# Reshaping a nanobody's grip on Hsp20, mutation by mutation

The target is the molecular chaperone Hsp20, from a family of small heat shock proteins that help keep other proteins from aggregating. The binder is a nanobody, a single antibody domain that usually grips its target with three loops, the CDRs. Both the complexes and the binding outcomes described here are computed from models; nothing has been measured. Numbering runs sequentially along each chain as shown, not by an antibody scheme.

Target sequence: MIRELGRSLGNTVMETVGRAASRVQERRPLPVDLLESEDAFLAVFDAPGATSSDVQVRFDDDAVEVRIDRFRDFYEGFEMLVPGRGLSLDGRVSLPEDAAVDPDEADATLRRNGTLEVRIPKDGDESEMHVEAESTDIEDIEESTETTEDTDAPEA

Starting nanobody: QVQLVESGGGLVQAGGSLKVSCAASGRINSKWIVAWFRQAPGKEREFVSGIYSGSLRLYADSVKGRFTISRDNTKNTVSLQMDSLKPEDTAVYYCAANGNSPFLSTGPEAYDYWGQGTQVTVSS

In the starting model, the nanobody lies against two stretches of target strand. CDR2 runs along target residues 104 to 110. There Arg57 forms salt bridges with the target's Glu105 and Asp107, Leu58 rests on Ala108 and Thr109, and Arg57 and Tyr59 pair with the strand backbone to backbone. CDR3 covers target residues 53 to 58, with Phe103 as its broadest contact. Two framework residues help at the edge: Asp61 forms a salt bridge with the target's Arg111, and Lys64 hydrogen bonds to Thr109. One blemish is Glu109 of the binder, which sits near the target's Asp54, negative beside negative.

Each mutant below starts from the best design so far, the incumbent.

## Phe103Tyr + Thr106Pro

Problem: In CDR3, Phe103 lies across the target's Gln56, Val57, Arg58, Glu65 and Arg67. Thr106 hydrogen bonds through its side chain to the backbone of Ser53 and Val55, and pairs with Val55 backbone to backbone. Can a tyrosine and a proline take over?

Solution: Predicted affinity is far lower, and the incumbent stays. The model finds no placement it trusts, so there are no new contacts to read. Proline has no hydroxyl, so the side-chain hydrogen bonds of Thr106 cannot form, which may be part of the cause.

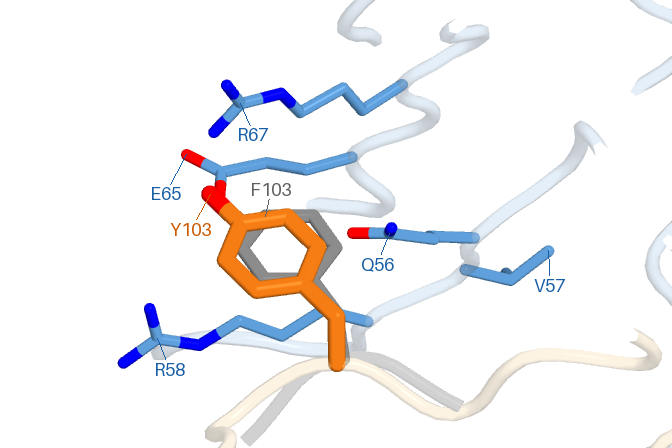
Close-up of Phe103Tyr, with the old side chain in gray, the new one in orange and the target's Gln56, Val57, Arg58, Glu65 and Arg67 in blue. Here and below, any dashes link polar atoms that lie close in one sampled model; the description keeps to bonds found in a majority of the models.

## Leu58Val + Phe103Leu

Problem: Leu58 in CDR2 rests on the target's Ala108 and Thr109, while Phe103 keeps its broad contact in CDR3. Do smaller hydrophobic side chains serve as well at both places?

Solution: Predicted affinity falls sharply, so the incumbent is kept. Again the model settles on no reliable pose. Both replacements are smaller, and leucine also lacks phenylalanine's aromatic ring, so lost contact area is a plausible reason.

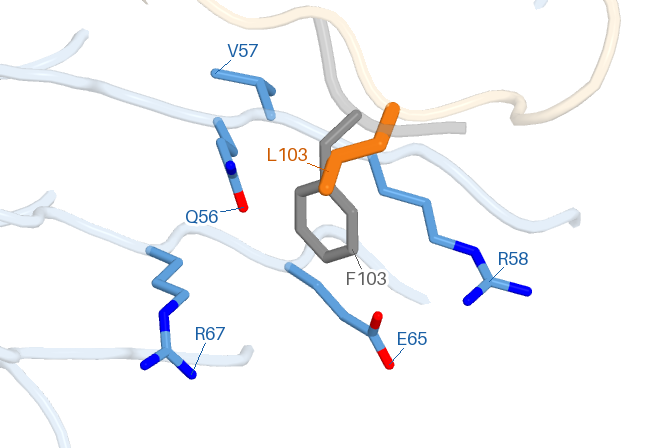
Close-up of Phe103Leu beside the target's Gln56, Val57, Arg58, Glu65 and Arg67.

## Ser55Asn + Leu104Ile

Problem: Ser55 in CDR2 sits against the target's Asp104. Leu104 in CDR3 pairs with Val57 backbone to backbone. What happens with a larger polar side chain at 55 and a branched hydrophobic one at 104?

Solution: Predicted affinity is higher, and this mutant becomes the incumbent. Asn55 now hydrogen bonds through its side chain to the backbone of the target's Phe59, Ile104 keeps the pairing with Val57, and the binder's Leu58 gains contact with Val57. Asparagine's longer polar side chain probably helps, though the two mutations are not separated.

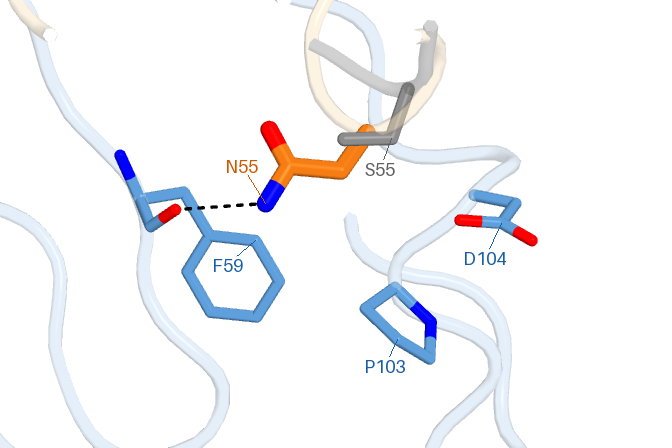
Close-up of Ser55Asn with the target's Phe59, Pro103 and Asp104.

## Arg57Ser + Phe103Ile

Problem: Arg57 in CDR2 holds salt bridges with the target's Glu105 and Asp107 and pairs with the backbone of Ala106 and Ala108. Phe103 is still the broad CDR3 contact. Can serine and isoleucine stand in for them?

Solution: No: predicted affinity drops by a wide margin, and the incumbent holds. No dependable pose emerges. Serine carries no charge to answer the target's acidic residues, a likely contributor, but the change at 103 came along with it.

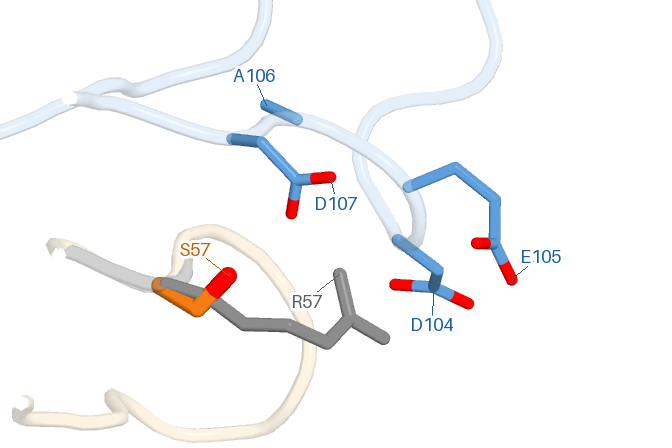
Close-up of Arg57Ser, the mutant laid onto the incumbent's pose, with the target's Asp104, Glu105, Ala106 and Asp107.

## Asn55Gly + Ser105Pro

Problem: Asn55 hydrogen bonds to the backbone of the target's Phe59. Ser105 in CDR3 only grazes Val55 and Gln56. How does the design fare with glycine at 55 and proline at 105?

Solution: Predicted affinity is much lower, and the incumbent goes forward unchanged. The model offers no convincing pose. Glycine has no side chain with which to make Asn55's hydrogen bond, which may explain some of the loss.

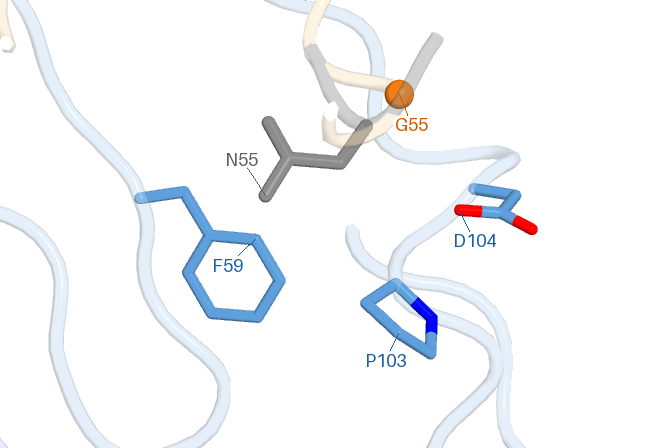
Close-up of Asn55Gly, the mutant laid onto the incumbent's pose, with the target's Phe59, Pro103 and Asp104.

## Arg57Trp + Tyr59Met

Problem: Arg57 still bridges to Glu105 and Asp107 of the target. Tyr59, also in CDR2, pairs backbone to backbone with Ala108 and Leu110. Would a large aromatic at 57 and a flexible hydrophobic at 59 suit this strand?

Solution: Predicted affinity falls a long way, leaving the incumbent in place. The binding pose is not resolved with any confidence. Tryptophan has bulk but no positive charge, so the acidic pair probably goes unanswered.

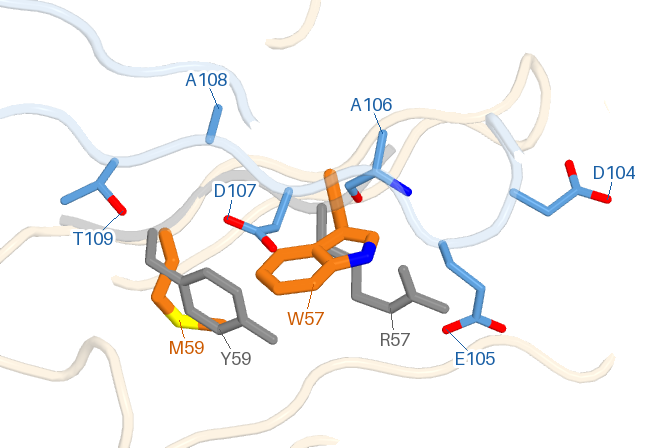
Close-up of Arg57Trp and Tyr59Met with the target's Asp104, Glu105, Ala106, Asp107, Ala108 and Thr109.

## Tyr52Asp + Thr106Val

Problem: Tyr52 in CDR2 has no steady contact with the target. Thr106 touches Val55, hydrogen bonds to its backbone through the side chain, and pairs with it backbone to backbone. Is a hydrophobic side chain at 106 worth the lost hydroxyl, with an aspartate at 52?

Solution: Predicted affinity rises, and this mutant is the new incumbent. Val106 keeps the backbone pairing and now touches Asp54, Val55 and Leu110 of the target, while Arg57 loses its salt bridge with Asp107. The hydrophobic contact with Val55 and Leu110 is the likely gain; Asp52 still makes no steady contact, so its share is unclear.

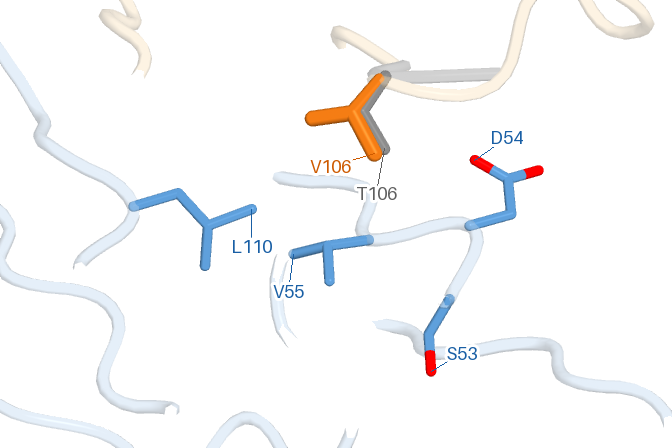
Close-up of Thr106Val with the target's Ser53, Asp54, Val55 and Leu110.

## Leu56Val + Ser105Gln

Problem: Leu56 in CDR2 lies against the target's Val57, Arg58, Ala106 and Asp107. Ser105 now hydrogen bonds to Asp54. Can a shorter hydrophobic and a longer polar side chain keep these contacts?

Solution: Predicted affinity is far lower, so the incumbent remains. There is no pose firm enough to interpret. Valine is smaller than leucine and may fill its place less well, but the glutamine could matter just as much.

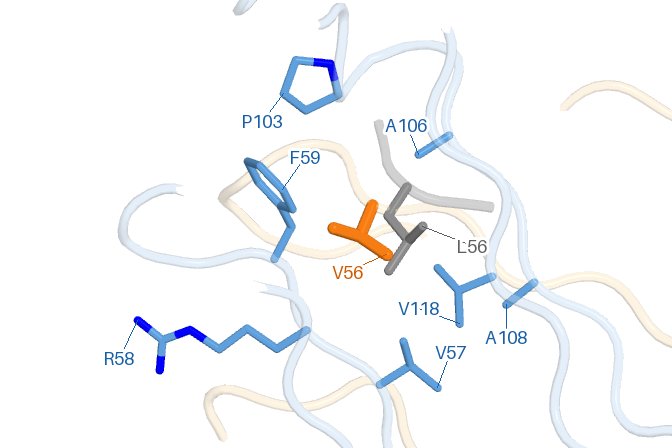
Close-up of Leu56Val with the target's Val57, Arg58, Phe59, Pro103, Ala106, Ala108 and Val118.

## Leu58Val + Phe103Tyr

Problem: Leu58 now touches Val57, Ala108 and Thr109 of the target, and Phe103 holds its usual five residues. Does tyrosine's hydroxyl make up for a smaller side chain at 58?

Solution: Predicted affinity falls steeply, and the incumbent survives. This time the pose is readable. Tyr103 keeps all of Phe103's contacts and adds a hydrogen bond to Glu65, and Lys64 gains one to Thr109. Against that, Val58 loses Thr109 and Asn55 loses its hydrogen bond to the backbone of Asp104. These modest changes do not account for so large a drop.

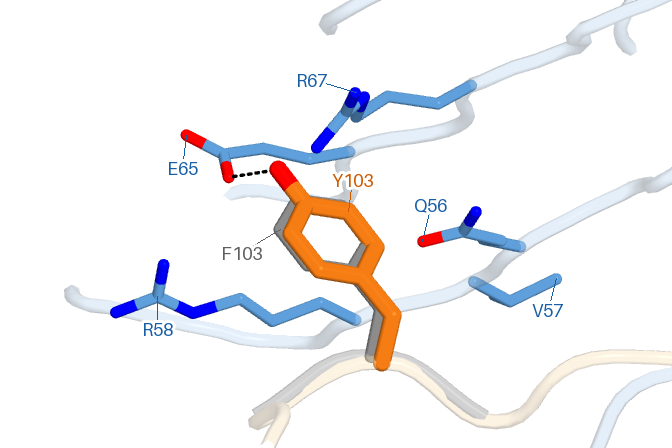
Close-up of Phe103Tyr with the target's Gln56, Val57, Arg58, Glu65 and Arg67.

## Arg57Ser + Ile104Val

Problem: In this incumbent, Arg57 keeps a salt bridge with the target's Glu105 and its backbone pairing with Ala106 and Ala108. Ile104 pairs with the backbone of Val57. Does serine at 57 fare differently beside a valine at 104?

Solution: Predicted affinity is again greatly reduced, and the incumbent carries on. No trustworthy pose appears. The missing positive charge at 57 is the simplest explanation, though not an isolated one.

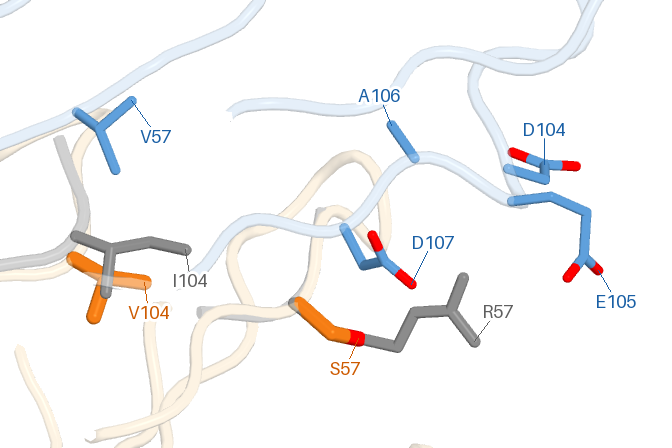
Close-up of Arg57Ser and Ile104Val, the mutant laid onto the incumbent's pose, with the target's Val57, Asp104, Glu105, Ala106 and Asp107.

## Gly54Asn + Ser105Gly

Problem: Gly54 in CDR2 skims the target's Pro103 and Asp104, and Ser105 hydrogen bonds to Asp54. What follows from adding a side chain at 54 and removing one at 105?

Solution: Predicted affinity is markedly lower, and the incumbent stands. Asn54 makes only slight contact, now reaching Phe59 too. Gly105 cannot make the hydrogen bond to Asp54, and the binder's Glu109 again sits near that aspartate. Losing a polar partner for Asp54 probably hurts, despite a new hydrogen bond from Lys64 to Thr109.

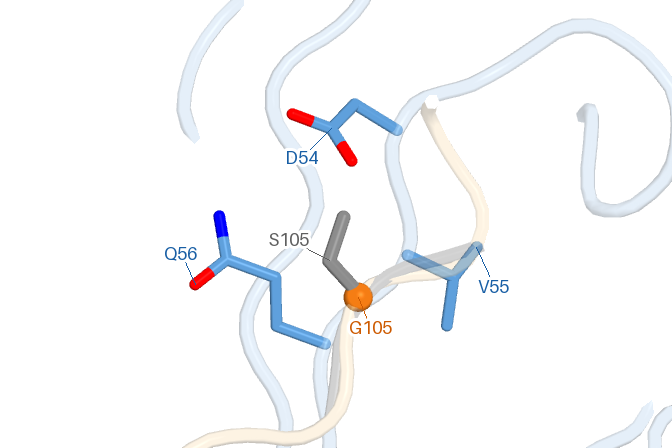
Close-up of Ser105Gly with the target's Asp54, Val55 and Gln56.

## Leu58Phe + Val106Glu

Problem: Leu58 touches the target's Val57, Ala108 and Thr109. Val106 touches Asp54, Val55 and Leu110. Is there room for an aromatic ring at 58, and a use for a charge at 106?

Solution: Predicted affinity drops heavily, and the incumbent is retained. The model cannot place the mutant reliably. Glutamate would bring a negative charge to a spot beside Asp54, a likely penalty, but phenylalanine's extra size may also count.

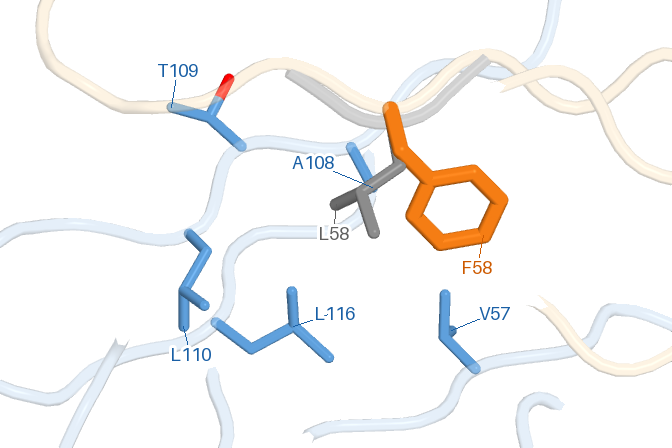
Close-up of Leu58Phe, the mutant laid onto the incumbent's pose, with the target's Val57, Ala108, Thr109, Leu110 and Leu116.

## Gly54Glu + Tyr59His

Problem: Gly54 lies close to the target's Pro103 and Asp104, while Tyr59 pairs with the backbone of Ala108 and Leu110. Can glutamate and histidine add something here?

Solution: Predicted affinity is lower, though not drastically, and the incumbent stays. His59 keeps the backbone pairing and adds a hydrogen bond to Asp107, and Leu56 reaches Phe59. But Asn55 loses its hydrogen bond to the backbone of Asp104, and Lys64 trades its salt bridge with Asp107 for one with Glu117. A negative Glu54 near Asp104 is a plausible cost.

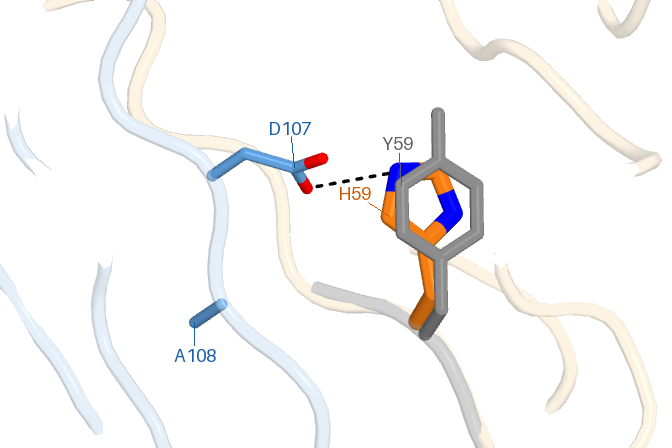
Close-up of Tyr59His with the target's Asp107 and Ala108.

## Asn55Ser + Val106Thr

Problem: Asn55 touches Asp104 and hydrogen bonds to its backbone, and Val106 covers Asp54, Val55 and Leu110. Does the design still need them, or will the original serine and threonine do?

Solution: Predicted affinity falls, by a moderate step, and the incumbent is unchanged. Ser55 still touches Asp104 but makes no hydrogen bond. Thr106 regains one to the backbone of Val55 yet loses contact with Leu110. Arg57 recovers its salt bridge with Asp107, while Lys64 gives up its own and ends near Arg111, like charge to like. The lost hydrophobic contact at 106 probably contributes.

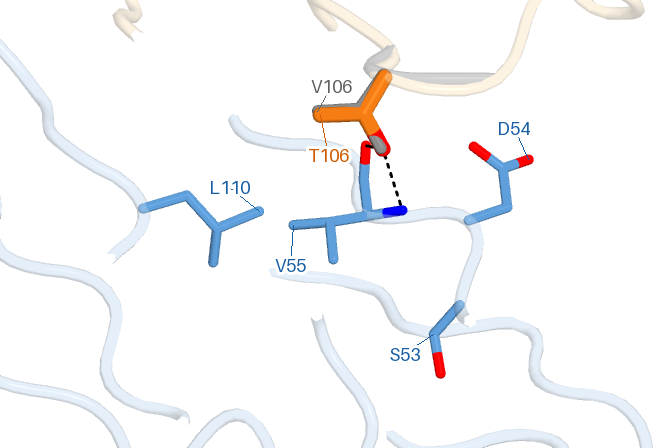
Close-up of Val106Thr, the incumbent binder laid onto the mutant's pose, with the target's Ser53, Asp54, Val55 and Leu110.

## Arg57Lys + Pro102Val

Problem: Arg57 forms a salt bridge with the target's Glu105, and Pro102 in CDR3 rests on Arg58. Will another positive side chain and another small hydrophobic one do the same jobs?

Solution: Predicted affinity is essentially unchanged, so the incumbent is not replaced. Lys57 gives up the salt bridge but hydrogen bonds to the backbone of Asp104 and keeps the backbone pairing. Val102 still rests on Arg58. Keeping a positive charge at 57 is probably what makes this swap tolerable.

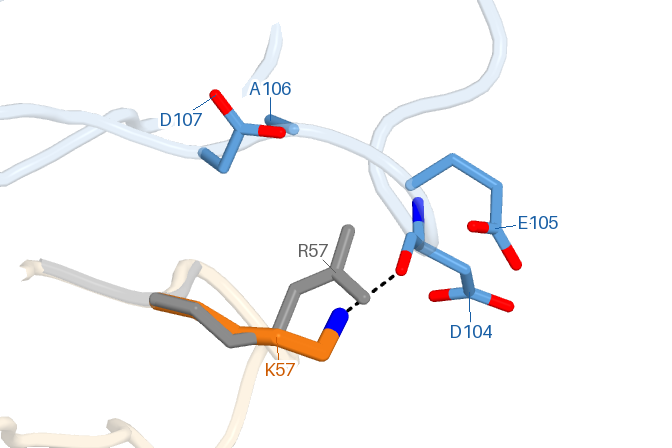
Close-up of Arg57Lys with the target's Asp104, Glu105, Ala106 and Asp107.

## The final design

The best design overall is the incumbent that came from Tyr52Asp + Thr106Val, built on Ser55Asn + Leu104Ile. Its predicted affinity is far higher than that of the starting nanobody, and its modeled interface is confident.

Final nanobody: QVQLVESGGGLVQAGGSLKVSCAASGRINSKWIVAWFRQAPGKEREFVSGIDSGNLRLYADSVKGRFTISRDNTKNTVSLQMDSLKPEDTAVYYCAANGNSPFISVGPEAYDYWGQGTQVTVSS

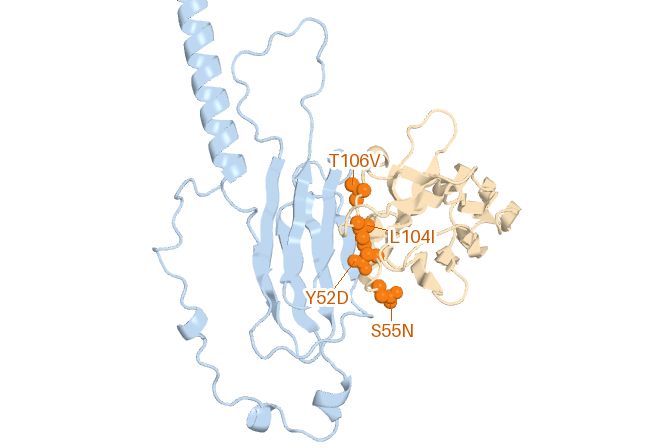
The whole final complex, target in pale blue and binder in pale orange, with Asp52, Asn55, Ile104 and Val106 as orange spheres.

## What this target wants from a binder

The predictions favor a binder that lines up with both target strands and matches their chemistry. Along the acidic stretch from Asp104 to Asp107, they favor a positive side chain at 57: lysine holds level with arginine, while every mutant with serine or tryptophan there does far worse. Asparagine looks better than serine at 55, and negative charge nearby, as with Glu54, is best avoided.

For the hydrophobic contacts, they favor leucine at 56 and 58 and phenylalanine at 103. Every replacement tried there goes with a large predicted loss, but always alongside a second mutation, so no single position can be blamed. At 106, valine suits Val55 and Leu110 better than threonine does, and proline and glutamate come out badly. At 105, the small polar serine that answers Asp54 is the safest choice. Position 102 seems more forgiving, with valine apparently as good as proline. Asp61 and Lys64 also contribute contacts, but no mutant tests them.